# Side-chain swaps in a minibinder against a DUF3368 protein

A leucine near the target's C-terminus is where side chains from the binder's first and second helices converge. The target is a bacterial DUF3368 domain-containing protein, and the binder is a helical miniprotein of 63 residues. All structures and binding calls here are computed, and none has been checked by experiment.

Target sequence: MNAAVTNSTCLIGLERIQQLDMLPQVFTPITISPAVQSEVGISAPWLTIQAPQNRGIVRSLQTQIDEGEAATIALAMELGDVFVILDDLSARRIAQQLQLKVIGTVGMLLRAKQQGIISEVKPILDALTTANFRISEAIVRRAIQLADEE

Starting binder: MSEMERDFERFKKEHREKLRELRERGELDRETIEKELQKAIDIHLYLGGDPKYPEEFRKEVLG

A model of the two together, with the target as the first chain:
Amino acid sequence: MNAAVTNSTCLIGLERIQQLDMLPQVFTPITISPAVQSEVGISAPWLTIQAPQNRGIVRSLQTQIDEGEAATIALAMELGDVFVILDDLSARRIAQQLQLKVIGTVGMLLRAKQQGIISEVKPILDALTTANFRISEAIVRRAIQLADEE
Amino acid sequence: MSEMERDFERFKKEHREKLRELRERGELDRETIEKELQKAIDIHLYLGGDPKYPEEFRKEVLG
């Protein structure tokens, strides 16, 4: 199953570079919380909007991370066996401790290349960087190496 | 196994070798453990490698 729950950062980044339609080719179905929807303002027929049922978990997580990230993690816990797309360090560490299937935006791009959805990762990484999506140089170098695009 | 999967397995192997060396030299302190855990998280969770490896690393070094 290639289901995913995503946070705002991935959606915003892909929208800025006009690559949003890549996402449903990599994952299906894709779910976001109402908090994420409100933050990004993106509407697409392939997005499922679902509120996490355990509001106590969301409030507890909000002591460490923002609401969108907390709701995203809570949703992933409730849905089970889904990828959770997170880019913030604190959110990734929490999701890892909860044993969720975490992947970042750049990891999603590598998956897209491996599946033949895109031919090259490097131009997309360049576009994201130009659009002020923050990616460390070490991550960029590793991604290009993994994609065999050096 | 794909070439990318082989690269991730190689990253795990190299990381475990580094951990062994740091342990032998008595250089595996708390700050170093956190740095090495962050590298595992970046490679395996952010880039989509072995999602189980960062937790395996934690258990191995923290007990």
């Amino acid at each position: 199953m290639n289901a995913a729950v995503t946070n705002s950062t991935c959606l915003i980044g892909l929208e800025r570079i006009q690559q949003l339609d890549m996402l449903p080719q990599v994952f299906t179905p894709i779910t976001i919380s109402p908090a994420v929807q409100s933050e990004v303002g993106i509407s697409a027929p392939w997005l499922t909007i679902q509120a996490p049922q355990n509001r106590g978990i969301v409030r507890s997580l909000q002591t460490q991370i923002d609401e969108g990230e907390a709701a995203t993690i809570a949703l992933a816990m409730e849905l089970g066996d889904v990828f959770v797309i997170l880019d913030d360090l604190s959110a990734r560490r929490i999701a890892q401790q909860l044993q969720l299937k975490v992947i970042g935006t750049v990891g999603m791009l590598l998956r897209a290349k491996q599946q033949g959805i895109i031919s090259e990762v490097k131009p997309i990484l360049d576009a994201l960087t130009t659009a002020n999506f923050r990616i460390s140089e070490a991550i960029v170098r590793r991604a290009i190496q993994l994609a065999d695009e050096e | 196994m794909s070439e990318m999967e082989r690269d991730f397995e190689r990253f795990k192997k190299e990381h475990r070798e580094k951990l062994r060396e740091l342990r032998e030299r008595g250089e595996l302190d708390r700050e170093t453990i956190e740095k090495e855990l962050q590298k595992a998280i970046d490679i395996h969770l952010y880039l989509g490698g072995d999602p189980k490896y960062p937790e395996e690393f934690r258990k191995e070094v923290l007990g």

That leucine is L146, and every residue numbered above 63 likewise belongs to the target. At the start, binder helix 1 meets it through M4, F8 and F11, while helix 2 presents Q38, I41, D42, L45, Y46 and L47 to the target. Each design is compared with the baseline, the best design up to that point.

## The end of helix 2 and its loop

The first design carries G48Y, and the predicted call is reduced binding. The binder's glycine sits in the loop after helix 2 and only grazes target I103. With tyrosine there, the binder cannot be placed reliably. The loop may lack room for a ring, or may need a backbone shape that glycine adopts easily.

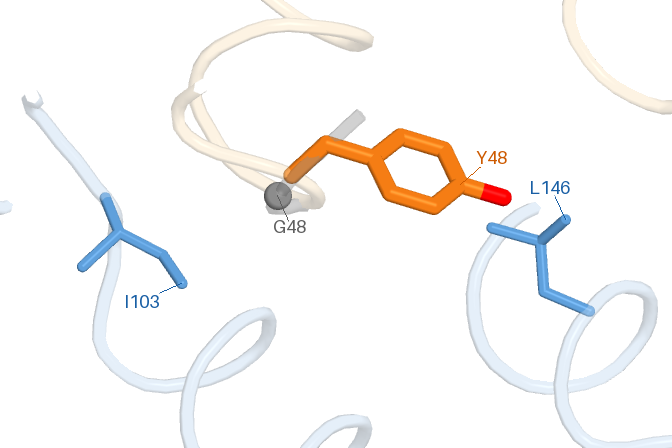
G48Y beside target I103 and L146, with the old side chain in gray, the new one in orange and target residues in blue. Here and below, any dashes link polar atoms that lie close in one sampled model; only those that persist from model to model count as bonds in the text.

The short version for Q38R with L47I: likely worse binding. In the baseline, Q38 rests against target L89 and hydrogen-bonds to R93, while L47 nestles among V106, L110, I139, R142 and L146. The new complex is too uncertain to read. Charge repulsion from R93 and a poor fit for the β-branched isoleucine are both plausible.

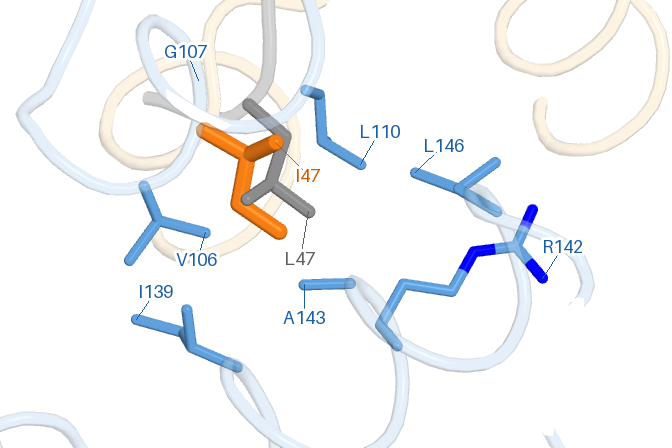
L47I among target residues including V106, L110, I139 and L146.

Together, R10L and G48Y render the binder less sticky toward the target in the prediction. R10, on helix 1, only brushes target Q145 beforehand, and no dependable pose emerges afterward. Since G48Y is unfavorable alone, this design says little about leucine at position 10.

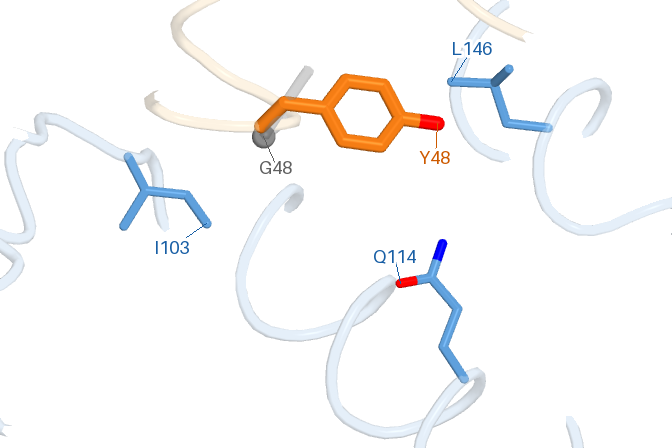
G48Y with target I103, Q114 and L146.

Following Q38N and L47F, the target is expected to be bound less well than by the baseline. Asparagine shortens the side chain that reaches target R93, and phenylalanine brings a rigid ring to the hydrophobic patch around V106 and L146. Either could be responsible, and the modelled placement is too doubtful to decide. The starting binder remains the baseline.

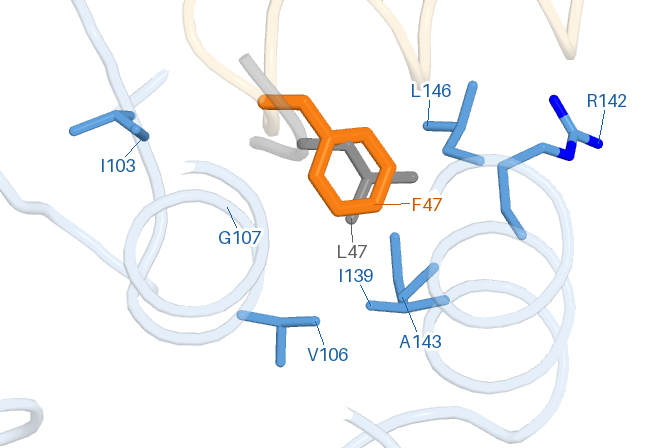
L47F with target residues including V106, I139, R142 and L146.

## The start of helix 1

Next is E3K, predicted to enhance binding. The binder's glutamate lies close to target D148, putting two negative charges side by side. Lysine instead settles against that aspartate, so the gain probably comes from trading repulsion for attraction. E3K is carried forward.

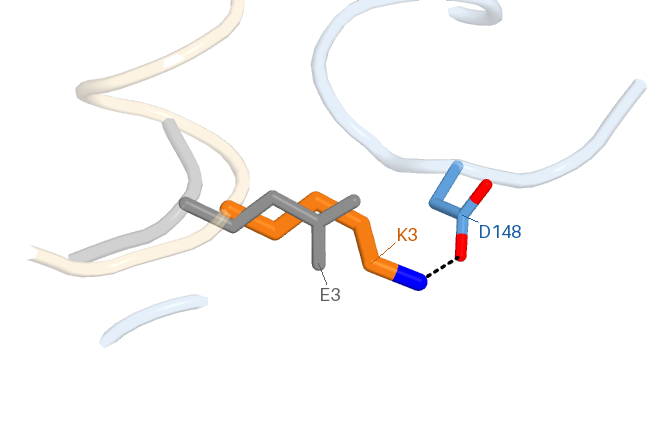
E3K next to target D148.

## The central patch and the helix 1 face

For I41T with Y46R, the short version is likely worse binding. I41 makes only glancing contact with target Q96 in this baseline. Y46, however, hydrogen-bonds to D87, lies against R92, V106 and I139, and pairs its backbone with those of G104 and G107. The variant has no reliable pose. Replacing that ring with a positive charge near R92 is the likelier cause, though the swaps are not separated.

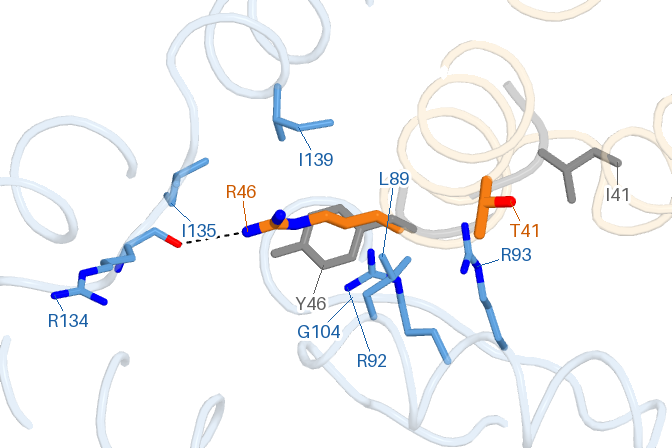
Y46R and I41T with target residues including L89, R92, R93 and I139.

F8S and L47F make for a binder modelled as less sticky. Serine gives up the contact that F8 makes with target L146. F47 keeps the leucine's neighbors and adds G107 and A143, but the binder shifts: K3 leaves D148, and M4 leaves L110 and L146. New contacts, including a salt bridge from E14 to target R142, apparently do not compensate.

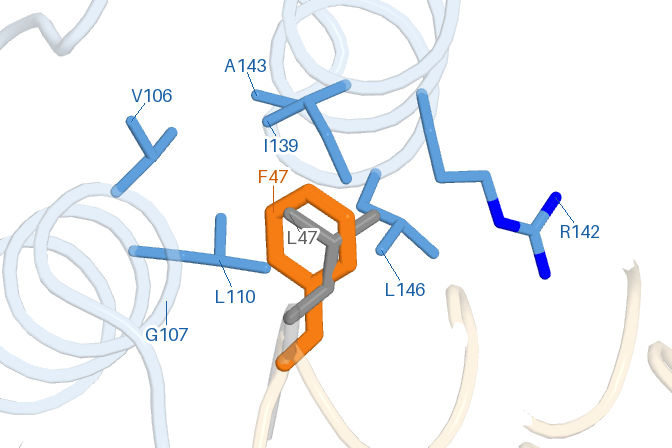
L47F amid target V106, G107, L110, I139, R142, A143 and L146.

Following F11L and D29T, predicted binding is far better than the baseline's. L11 leans on target R142 as the phenylalanine does, and loop position 29 has no lasting target contact in either form. Elsewhere, D7 and E14 gain salt bridges to R142 and D7 meets L146, while M4 loses L110 and F8 loses L146. The smaller leucine may let helix 1 bring its acidic residues closer, but an indirect effect of T29 is also possible. Both swaps join the baseline.

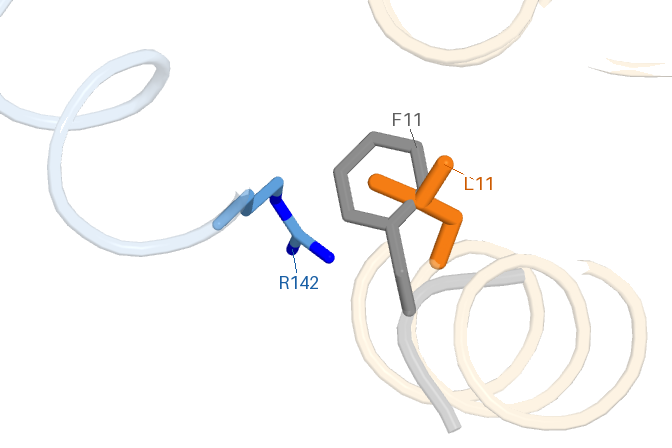
F11L at target R142, with the old binder laid onto the new pose.

## The contact face of helix 2

With D7P and L45D, the predicted call is sharply reduced binding. Proline still touches target L146 but cannot form the salt bridge to R142, and K3 loses its bridge to D148. D45 stays against Q96 and V102 and even adds a hydrogen bond to Q96. Proline may distort helix 1, and a carboxylate beside a valine may be costly to strip of water.

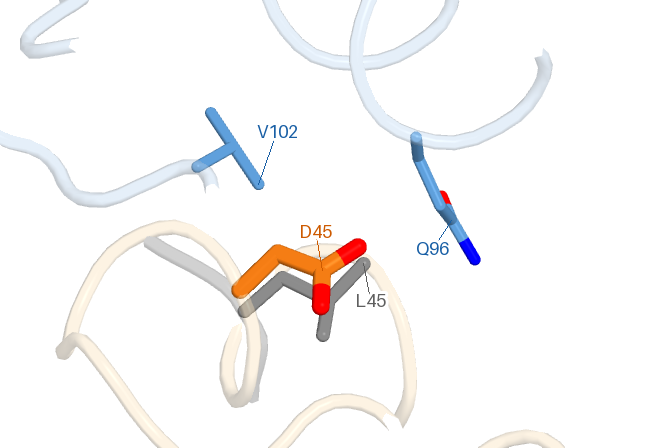
L45D beside target Q96 and V102.

In short, D7V with Y46N likely means much worse binding. Valine touches target R142 and L146 but has no charge to pair with the arginine. N46 makes backbone hydrogen bonds to G104 and G107, yet loses the tyrosine's hydrogen bond to D87 and its contact with V106. L47 also parts from I139. Both swaps remove polar interactions, so both may contribute.

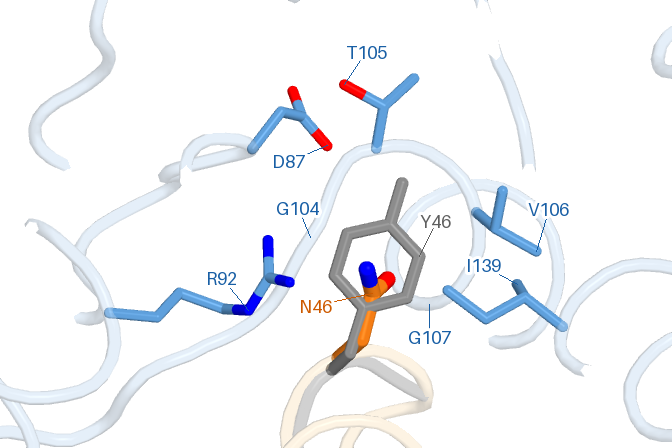
Y46N with target residues including D87, R92, G104 and G107.

K3R and L47F leave the binder far less sticky in the prediction. The baseline has K3 paired with target D148 and L47 seated in the hydrophobic patch, whereas the variant cannot be positioned with confidence. Arginine preserves the charge, so suspicion falls on the bulkier phenylalanine, although it is not tested alone.

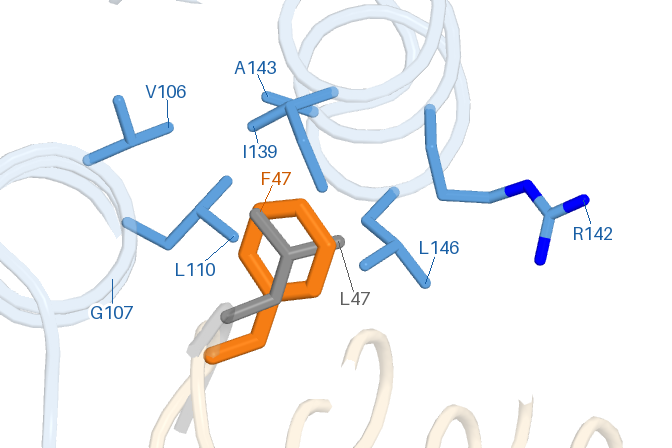
L47F with target residues including V106, L110, R142 and L146.

After D42P, the target is expected to be bound far more weakly than by the baseline. Here D42 touches target L89, has a backbone hydrogen bond with R92 and forms a salt bridge with R93. No trustworthy pose remains with proline, which removes the charge and probably disturbs helix 2 because it lacks a backbone NH.

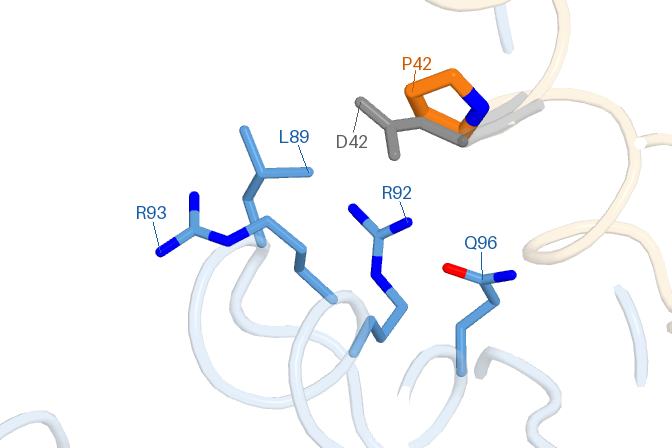
D42P near target L89, R92, R93 and Q96.

## The edges of the interface

For H44W, the predicted call is enhanced binding. The histidine on helix 2 has no consistent target contact, and tryptophan only skims L146, so direct contact explains little. On helix 1, K3 gains a hydrogen bond to the L146 backbone, and R10 meets Q145 and pairs with E150. The D7 bridge to R142 goes, as do contacts from M4 to L146 and Q38 to R93. The large ring may adjust how the helices sit. H44W is kept.

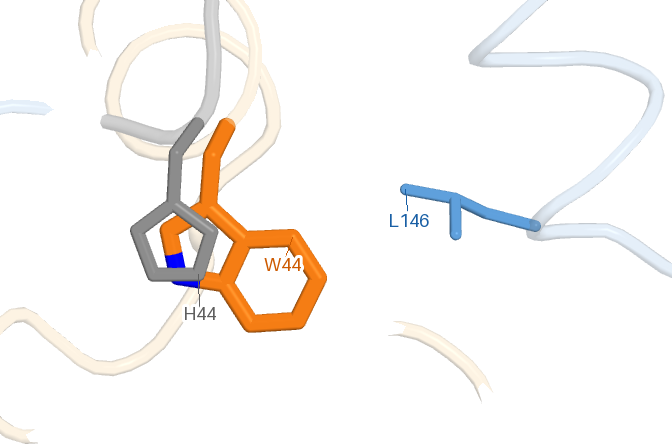
H44W beside target L146.

The short version for R10S: likely worse binding. Arginine lies along target Q145 and reaches E150, while serine hydrogen-bonds to Q145 but loses the salt bridge. Contacts from L11 to R142, E14 to Q145 and I43 to A138 also disappear. This suggests that a long, positive side chain helps hold helix 1 against the target's acidic tail.

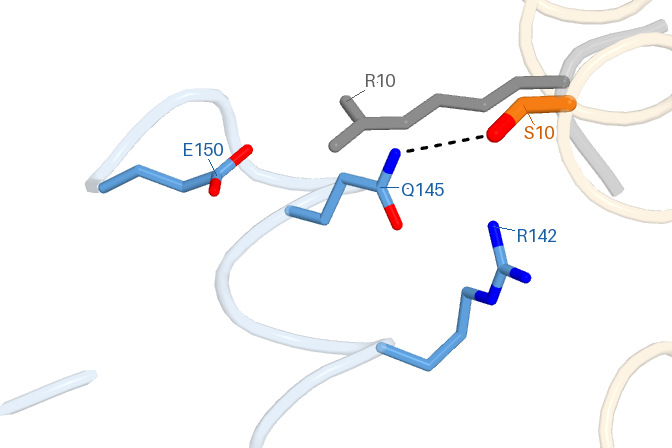
R10S with target R142, Q145 and E150.

R16Y and L45I render the modelled binder stickier toward the target. Position 16, on helix 1, makes no persistent target contact before or after. L45 touches only Q96 in this baseline, and isoleucine touches V102 as well. A closer hydrophobic fit is a reasonable explanation, though Y16 could act within the binder. Both swaps enter the baseline.

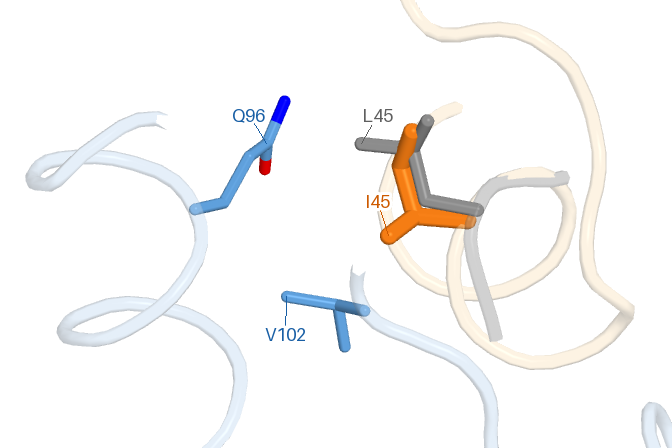
L45I beside target Q96 and V102.

Following R10D and D42E, the target is predicted to be bound less well than by the baseline. D10 gives up target Q145 and E150 and scarcely reaches R142. E42 preserves the salt bridge to R93 but loses the L89 contact and the backbone hydrogen bond with R92. The loss at position 10 echoes R10S, so the cost of the longer acid at 42 is uncertain.

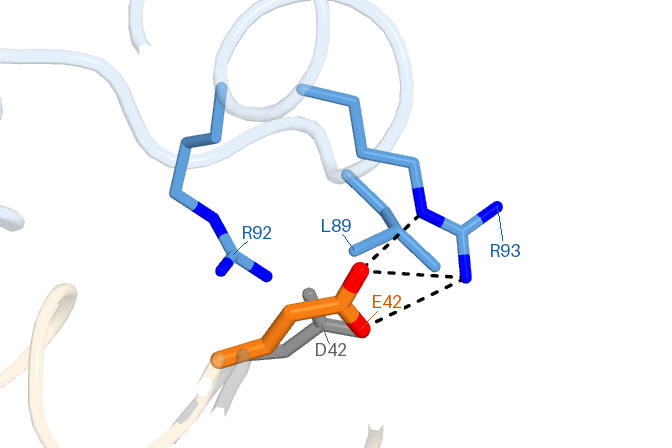
D42E with target L89, R92 and R93.

## Around the target loop at V102 to G104

Taking I41Y with G48M, the predicted call is greatly reduced binding. Position 41 goes from no regular contact to a light touch on target Q96. Methionine trades the glycine's faint contacts with V102, I103 and G107 for contact with L146, and I43 loses A138. These small changes do not explain so large a drop, but a loop that prefers glycine would fit both this design and G48Y.

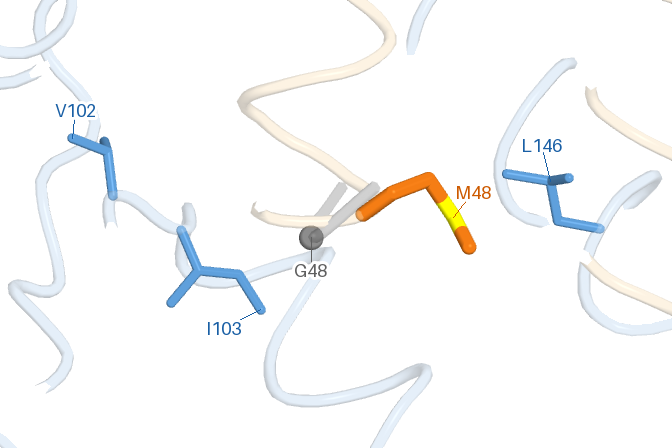
G48M with target V102, I103 and L146.

The short version for Y46W: likely far worse binding. Tryptophan keeps many of the tyrosine's neighbors, but hydrogen-bonds to the backbone of target L86 instead of to D87, and touches I103 instead of V106. D42 loses its contacts with L89 and R92 while gaining Q96, and L11 leaves R142. The site seems to suit tyrosine's shape and hydroxyl more than aromatic bulk as such.

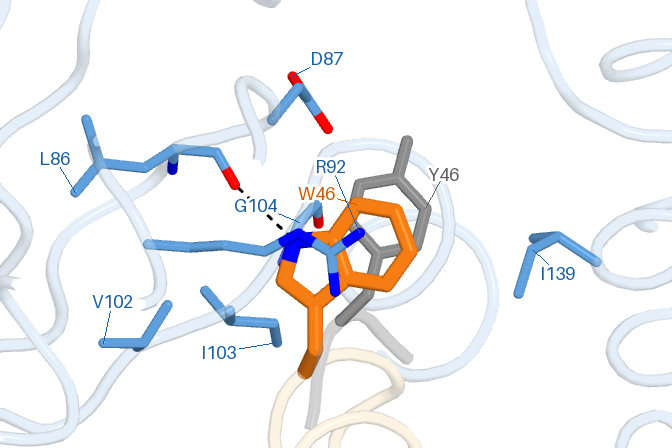
Y46W among target residues including L86, D87, R92 and I103.

## The whole interface

The best design overall carries E3K, F11L, R16Y, D29T, H44W and L45I. It is predicted to bind far better than the starting binder, and its interface is modelled with confidence.

Final binder: MSKMERDFERLKKEHYEKLRELRERGELTRETIEKELQKAIDIWIYLGGDPKYPEEFRKEVLG

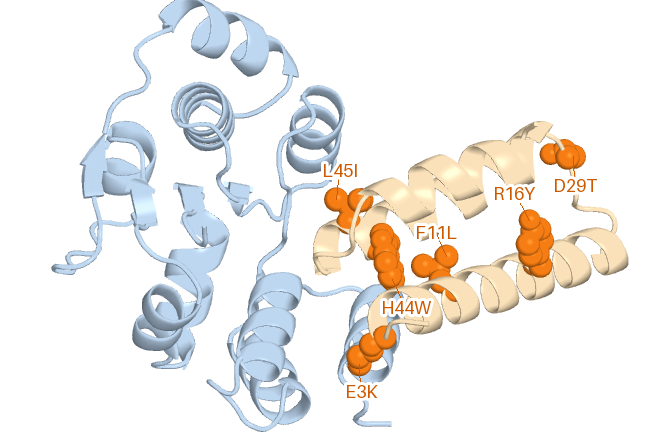
The final complex, with the target in pale blue, the binder in pale orange and side chains that differ from the start as orange spheres.

At the center, the predictions favor tyrosine at binder position 46, hydrogen-bonded to target D87 and paired through its backbone with G104. Beside it they favor leucine at 47, against V106, L110 and L146, and glycine at 48. Helix 2 also offers an aspartate at 42 to target R93, and aliphatic side chains at 43 for A138 and I139 and at 45 for Q96 and V102.

Along helix 1, they favor complementary charge: lysine at 3 for target D148 and arginine at 10 for E150, with E14 bridging to R141 and R142 in the final model. Tryptophan at 44 is favored despite little direct contact. L11 and I45 are supported only together with their partner swaps, D29T and R16Y.

The predictions disfavor an acid facing D148, a short side chain at 10, proline within the contact helices and the replacements tried for Y46. Designs with isoleucine or phenylalanine at 47, aspartate at 45 or a large residue at 48 also rank lower, though of these only G48Y is tested alone. A swap that adds local contacts can still lower predicted binding, so each is best judged by what happens along both helices.